Designing a minibinder against a Bacillota HTH cro/C1-type domain-containing protein

Target sequence: MYIGDIIKAFREEHQLSQETFAAKAGLTVSEINTLEQNFQDGSSTPVPVAIRQIKGIAQAMEQPMPVIMSQIPSNQQVVVNVVAESDQPHAK

Starting binder sequence: SMLSKFIIKFNNIVAQGGKLNDKKEDELIEFFREHVDYFSKDDLKILLKIAKIKRSRLKKGVKAVKSKEDKNLFEKMIIIVNLLINEIEKQ

A model of the two together, with the target as the first chain:
């Protein structure tokens, strides 16, 4: 399951909109929608996920961040962002 | 496939995080040993790569979190992933 599948399953189980989940995670609706697409436009490459986003998702799901992070499949890239939120590294 | 079933089990054991103990470590290693004869050399290379990627992510996780509880949980996950890496490297 990609991170987008994990988010969608939680939202449907708890009857949460993307808007409400994004607010709980401290993320934008656009970020949640992008992750739930699972793949980049016209690609078989899974959407990358930043550690900041994993932290927010774990908070919204009320689960330990390590548990959520450990569920992300190896072929879905996890990006470490150590700079401003708008300047995520491209080649991670 | 047999490799895909093992990867699912591996991920599920690591995701138990806060319930990781010697019993879960033994479960993973015993499950690997029960299946190793079905893995080709290429299967083992794939599994080792997956395990090393997971270890690298968990180590980044240790640096990324502030709470001792989360750091300790990442460290427990790293221990069990290292056990699998060591078993693969013995093959």
């Amino acid at each position: 399951m990609y991170i987008g599948d994990i988010i969608k399953a939680f939202r449907e189980e708890h009857q949460l909109s993307q808007e409400t989940f994004a607010a709980k995670a401290g993320l934008t609706v656009s970020e949640i929608n992008t992750l739930e697409q699972n793949f980049q436009d016209g690609s078989s490459t899974p959407v990358p996920v930043a550690i900041r986003q994993i932290k927010g998702i774990a908070q919204a799901m009320e689960q330990p961040m390590p548990v959520i992070m450990s569920q992300i499949p190896s072929n879905q890239q996890v990006v470490v962002n150590v700079v401003a939120e708008s300047d995520q590294p491209h080649a991670k | 496939s047999m490799l895909s079933k093992f990867i699912i089990k591996f991920n599920n054991i690591v995701a138990q995080g806060g319930k990781l103990n010697d019993k879960k470590e033994d479960e993973l290693i015993e499950f690997f040993r029960e299946h190793v004869d079905y893995f080709s050399k290429d299967d083992l290379k794939i599994l080792l790569k997956i395990a090393k990627i997971k270890r690298s992510r968990l180590k980044k996780g240790v640096k990324a979190v502030k709470s001792k509880e989360d750091k300790n949980l990442f460290e427990k996950m790293i221990i069990i992933v290292n056990l699998l890496i060591n078993e693969i490297e013995k093959q």

All structures and binding effects here come from computation, not from measurement.

Problem. The starting design is the first incumbent, meaning the best design so far. Binder Met77, in helix 4, packs against the target's Pro66, Val67 and Ser70. True or false: mutating methionine 77 to glutamine gives weaker predicted binding.

Solution. True, and the incumbent stays. Gln77 touches Pro66 and hydrogen-bonds to its backbone but loses target Val67 and Ser70. The polar amide probably suits this largely nonpolar patch less well than methionine does.

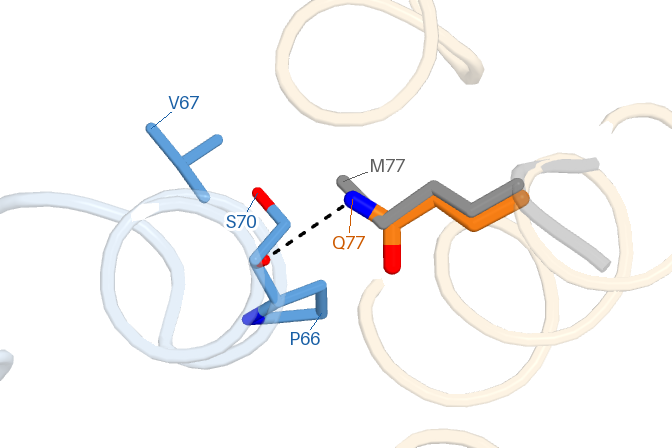
Methionine 77 to glutamine beside target Pro66, Val67 and Ser70, with the old side chain gray, the new one orange and the target's residues blue. Here and below, any dashes link polar atoms that lie close in one sampled model; only those that persist from model to model count as bonds in the text.

Problem. Binder Ala15, in helix 1, grazes target Val67, Ser70 and Gln71. In the model, does alanine 15 to valine tighten or loosen the complex?

Solution. It loosens the modelled complex greatly, leaving no reliable binding arrangement. There may be too little room for a larger side chain.

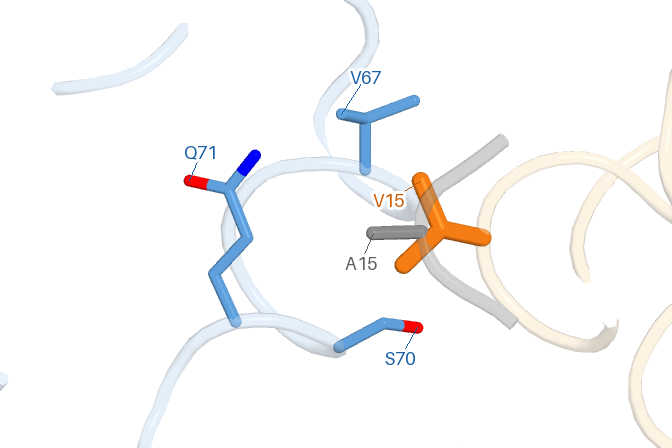
Alanine 15 to valine, with target Val67, Ser70 and Gln71.

Problem. Binder Phe74, in helix 4, rests against target Met65, Pro66 and Met69. Is predicted binding preserved on mutating phenylalanine 74 to tyrosine?

Solution. No, it is sharply reduced. Tyr74 keeps target Pro66 and Met69 but loses Met65. The added hydroxyl is probably unwelcome among these hydrophobic side chains.

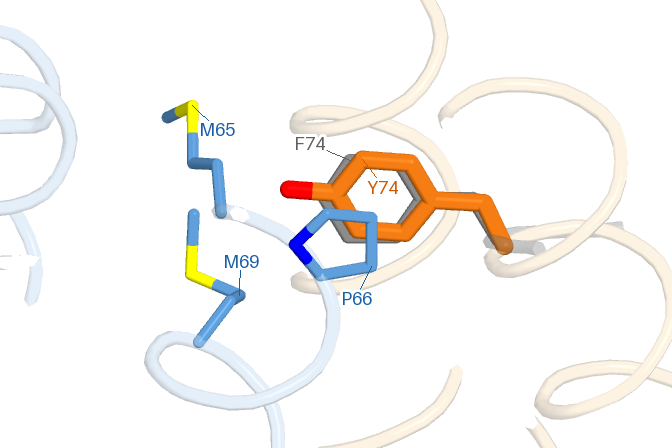
Phenylalanine 74 to tyrosine, with target Met65, Pro66 and Met69.

Problem. Binder Ile53, in helix 3, touches target Ser74. Label isoleucine 53 to leucine as a gain, a loss or neutral for predicted binding.

Solution. Neutral, so isoleucine stays. Leu53 still touches target Ser74, while binder Ile50 and Arg57 let go of it. Arg57 picks up target Met69, and binder Lys60 hydrogen-bonds to the backbone of target Val78. These exchanges appear to balance.

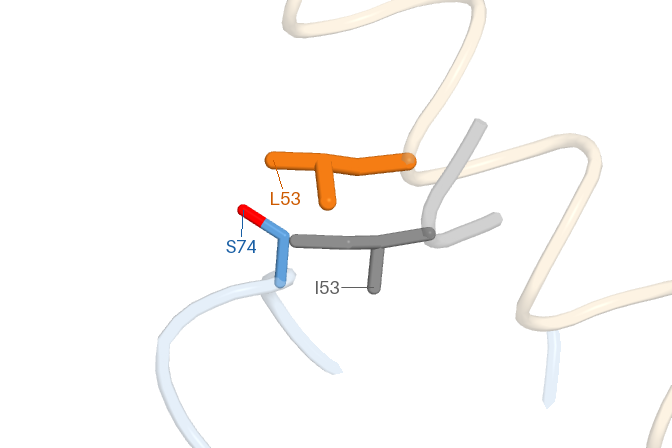
Isoleucine 53 to leucine, with target Ser74.

Problem. Binder Leu58, in helix 3, has no consistent contact with the target. True or false: the leucine 58 to phenylalanine mutant is expected to bind less tightly than the incumbent.

Solution. False; it is predicted to bind more tightly and becomes the incumbent. Phe58 reaches target Ser70, as does binder Val14, and the backbone of binder Asn11 hydrogen-bonds to target Gln71, though binder Met77 loses target Val67. The larger ring plausibly fills a gap and helps seat helix 1.

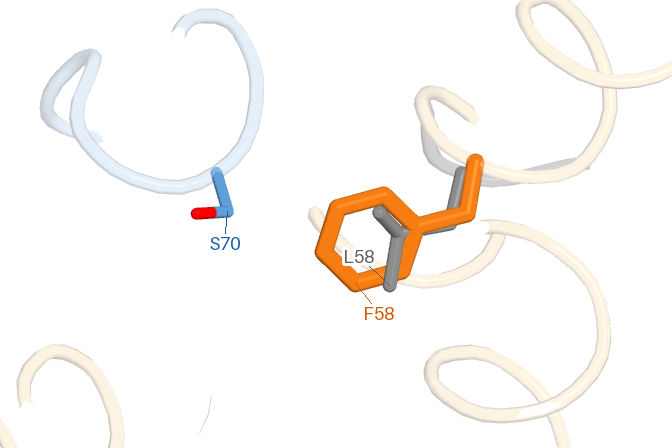
Leucine 58 to phenylalanine, with target Ser70.

Problem. With Phe58 in place, binder Phe74 still meets target Met65, Pro66 and Met69. Does phenylalanine 74 to tyrosine now tighten or loosen the modelled complex?

Solution. It loosens it in the model. Tyr74 again loses target Met65. Binder Arg57 and Phe58 gain contact with target Met69, but that apparently cannot offset placing a hydroxyl on a hydrophobic patch.

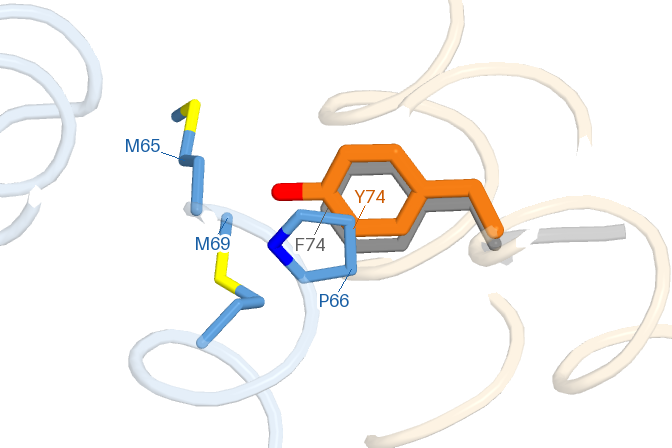
Phenylalanine 74 to tyrosine, with target Met65, Pro66 and Met69.

Problem. In the incumbent, binder Ala15 lightly brushes target Val67 and Gln71. Does predicted binding survive the mutation of alanine 15 to leucine?

Solution. No, it falls steeply. Leu15 presses against target Gln71, and binder Lys60 gains target Val78 and Val80. However, binder Asn11 loses its hydrogen bond to Gln71, and binder Met77 leaves target Ser70. As with valine, extra bulk seems to disturb a close fit.

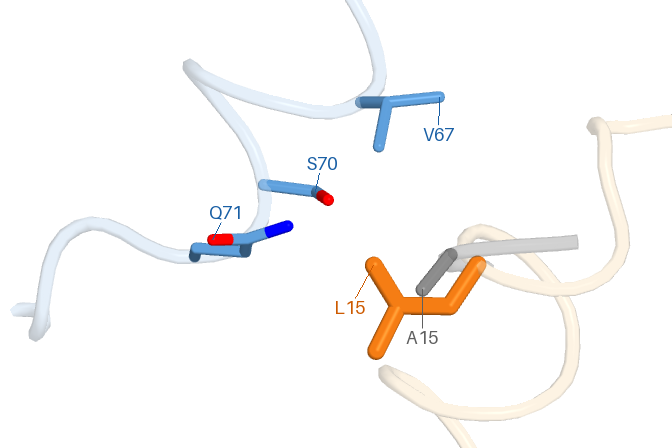
Alanine 15 to leucine, with target Val67, Ser70 and Gln71.

Problem. Binder Phe74 covers target Met65, Pro66 and Met69. Is phenylalanine 74 to asparagine a predicted gain, a loss or neutral?

Solution. A large predicted loss, with no dependable placement on the target. Asparagine is small and polar, so together with tyrosine it suggests that this site needs a wholly nonpolar side chain.

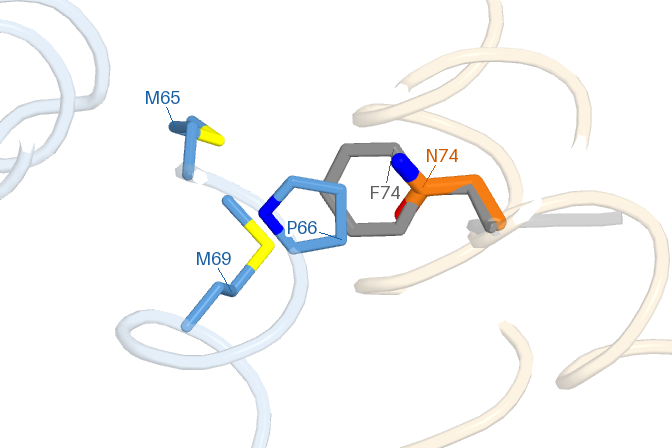
Phenylalanine 74 to asparagine, overlaid on the incumbent's pose, with target Met65, Pro66 and Met69.

Problem. Binder Arg57, in helix 3, hydrogen-bonds to the backbone of target loop residues Ile72, Pro73, Ser74 and Gln76, and lies against Ser74 and Val78. True or false: arginine 57 to alanine weakens predicted binding.

Solution. True, and by a wide margin; the model finds no convincing complex. Arginine's guanidinium group can donate hydrogen bonds to several backbone carbonyls at once, so alanine probably removes an anchor.

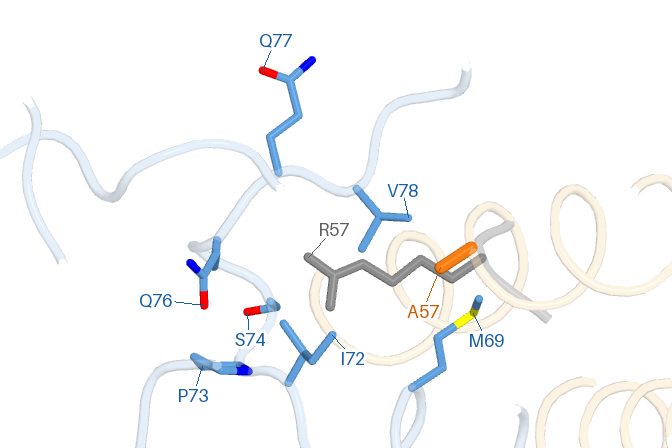
Arginine 57 to alanine, with target Met69, Ile72, Pro73, Ser74, Gln76, Gln77 and Val78.

Problem. The backbone of binder Ala64, in helix 3, hydrogen-bonds to target Lys55. Does alanine 64 to valine tighten or loosen the computed complex?

Solution. Neither; predicted binding is about the same, and alanine stays. Val64 keeps the bond, which needs no particular side chain, and adds contact with target Ile51 to no clear benefit.

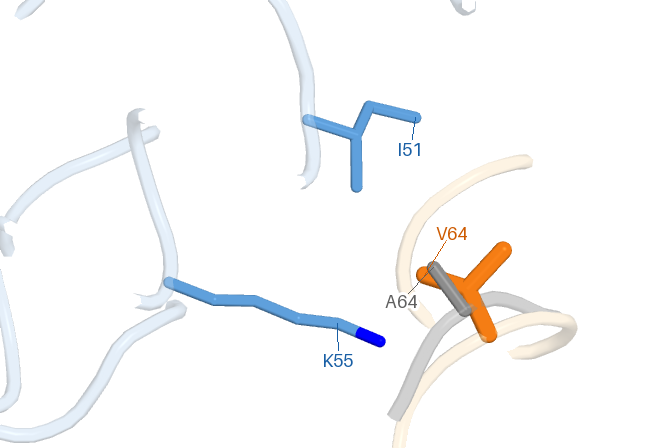
Alanine 64 to valine, with target Ile51 and Lys55.

Problem. Binder Ile50, in helix 3, lies against target Ser74. Is binding expected to be preserved in the isoleucine 50 to methionine mutant?

Solution. No, it is predicted to drop greatly, and no trustworthy pose emerges. The contacts do not explain this, since the Leu53 mutant gave up the same contact at no apparent cost.

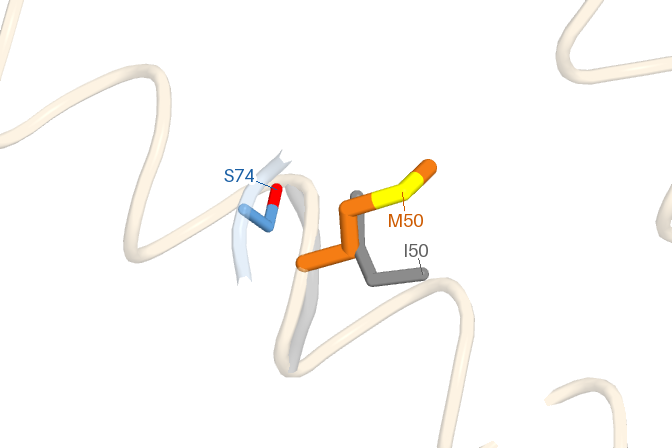
Isoleucine 50 to methionine, overlaid on the incumbent's pose, with target Ser74.

Problem. Binder Val14, in helix 1, sits against target Ser70. Label valine 14 to alanine as a predicted gain, a loss or neutral.

Solution. A large predicted loss, with the binder's position left uncertain. Trimming the side chain probably leaves a gap where helix 1 meets the target.

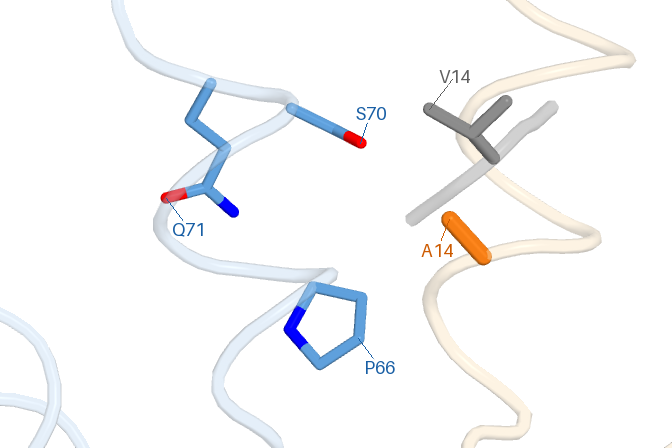
Valine 14 to alanine, with target Pro66, Ser70 and Gln71.

Problem. Binder Arg57 hydrogen-bonds along the target backbone between Ile72 and Gln76. True or false: the arginine 57 to tryptophan mutant binds less tightly in the model.

Solution. True, predicted binding is weaker. Trp57 spreads over target Met69, Ile72, Pro73, Ser74, Gln76 and Val78 but makes none of arginine's hydrogen bonds. Binder Lys54 gains a bond to the backbone of target Ile72, while binder Asn11 and Val14 lose target Gln71 and Ser70, respectively. Bulk seems to replace arginine better than alanine does, but only partly.

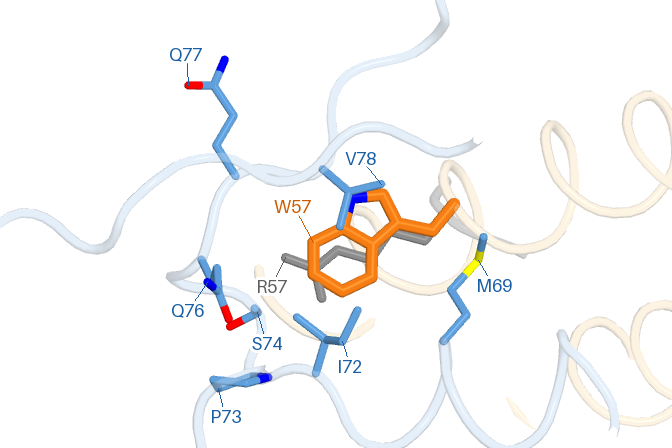
Arginine 57 to tryptophan, with target Met69, Ile72, Pro73, Ser74, Gln76, Gln77 and Val78.

Problem. Binder Ile50 touches target Ser74. Does isoleucine 50 to threonine tighten or loosen the predicted complex?

Solution. It loosens it severely in the model, which yields no credible arrangement. Threonine keeps isoleucine's branching and methionine its hydrophobicity, so the position may need both, perhaps for the binder's own packing.

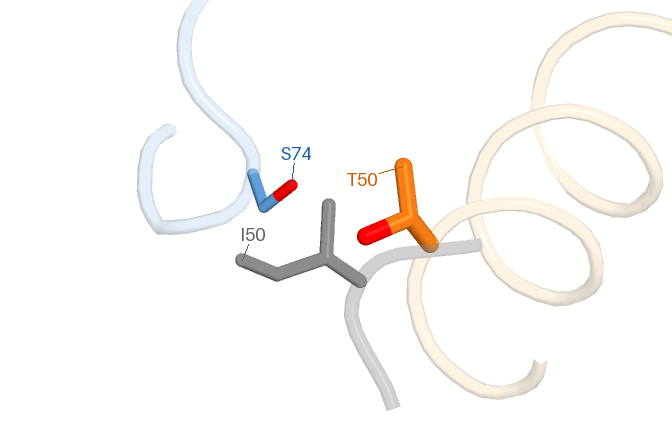
Isoleucine 50 to threonine, with target Ser74.

Problem. Binder Ala64 reaches target Lys55 through a backbone hydrogen bond. Does the alanine 64 to proline mutant retain predicted binding?

Solution. No, it is greatly reduced, and the binder cannot be placed with confidence. Unlike valine, proline lacks an amide hydrogen and constrains the backbone, so it probably distorts the helix that presents this bond.

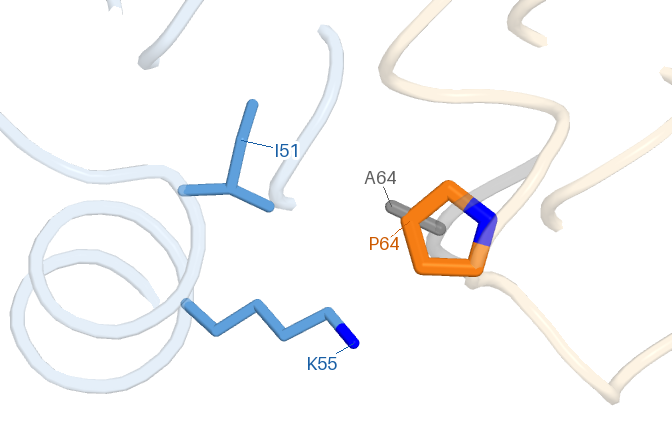
Alanine 64 to proline, overlaid on the incumbent's pose, with target Ile51 and Lys55.

Problem. Binder Val14 contacts target Ser70. Is valine 14 to leucine a gain, a loss or neutral for predicted binding?

Solution. A predicted gain, and this mutant becomes the incumbent. Leu14 stays against target Ser70. Binder Arg57 gains target Met69 and binder Met77 regains target Val67, while binder Ile50 and Arg57 stop packing against target Ser74. Given the result with alanine, a larger hydrophobic side chain probably fills this space better.

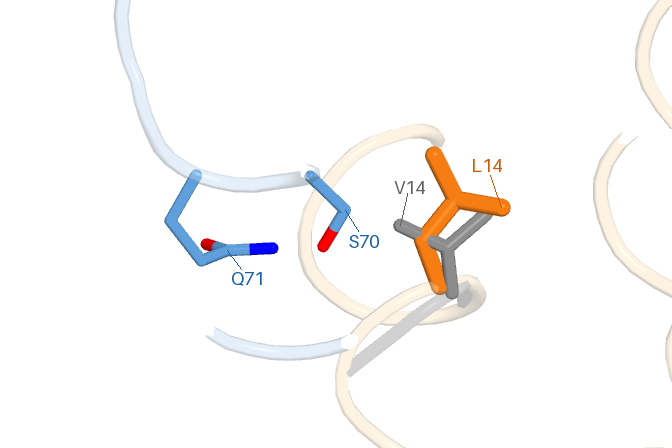
Valine 14 to leucine, with target Ser70 and Gln71.

The best design overall carries leucine 58 to phenylalanine and valine 14 to leucine. Its modelled interface is confident, and it is predicted to bind far better than the starting design.

Final binder sequence: SMLSKFIIKFNNILAQGGKLNDKKEDELIEFFREHVDYFSKDDLKILLKIAKIKRSRFKKGVKAVKSKEDKNLFEKMIIIVNLLINEIEKQ

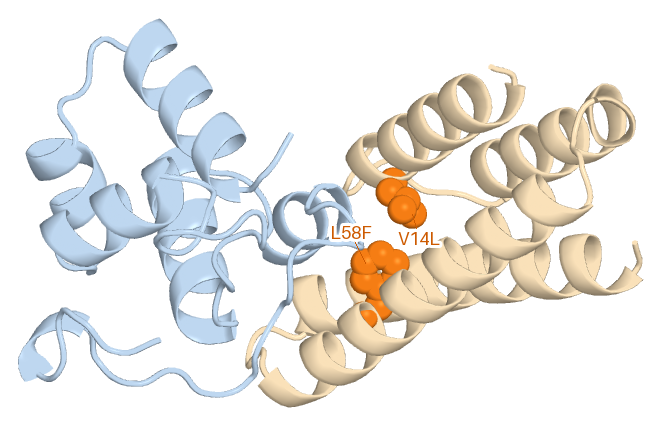
The final complex, with the target pale blue, the binder pale orange and the side chains that differ from the start as orange spheres.

The predictions favor a binder that covers the target helix from Met65 to Gln71 with nonpolar side chains: Phe74 over target Met65, Pro66 and Met69, Met77 over target Pro66, Val67 and Ser70, and the bulky Leu14 and Phe58 against target Ser70. For the target loop that follows, they favor binder Arg57, which hydrogen-bonds to its backbone. They also favor keeping isoleucine at binder position 50, while position 53 accepts isoleucine or leucine and position 64 alanine or valine. The binder changes to avoid are polar groups at 74 or 77, added bulk at 15, shrinking 14, replacing Arg57 or Ile50, and proline at 64.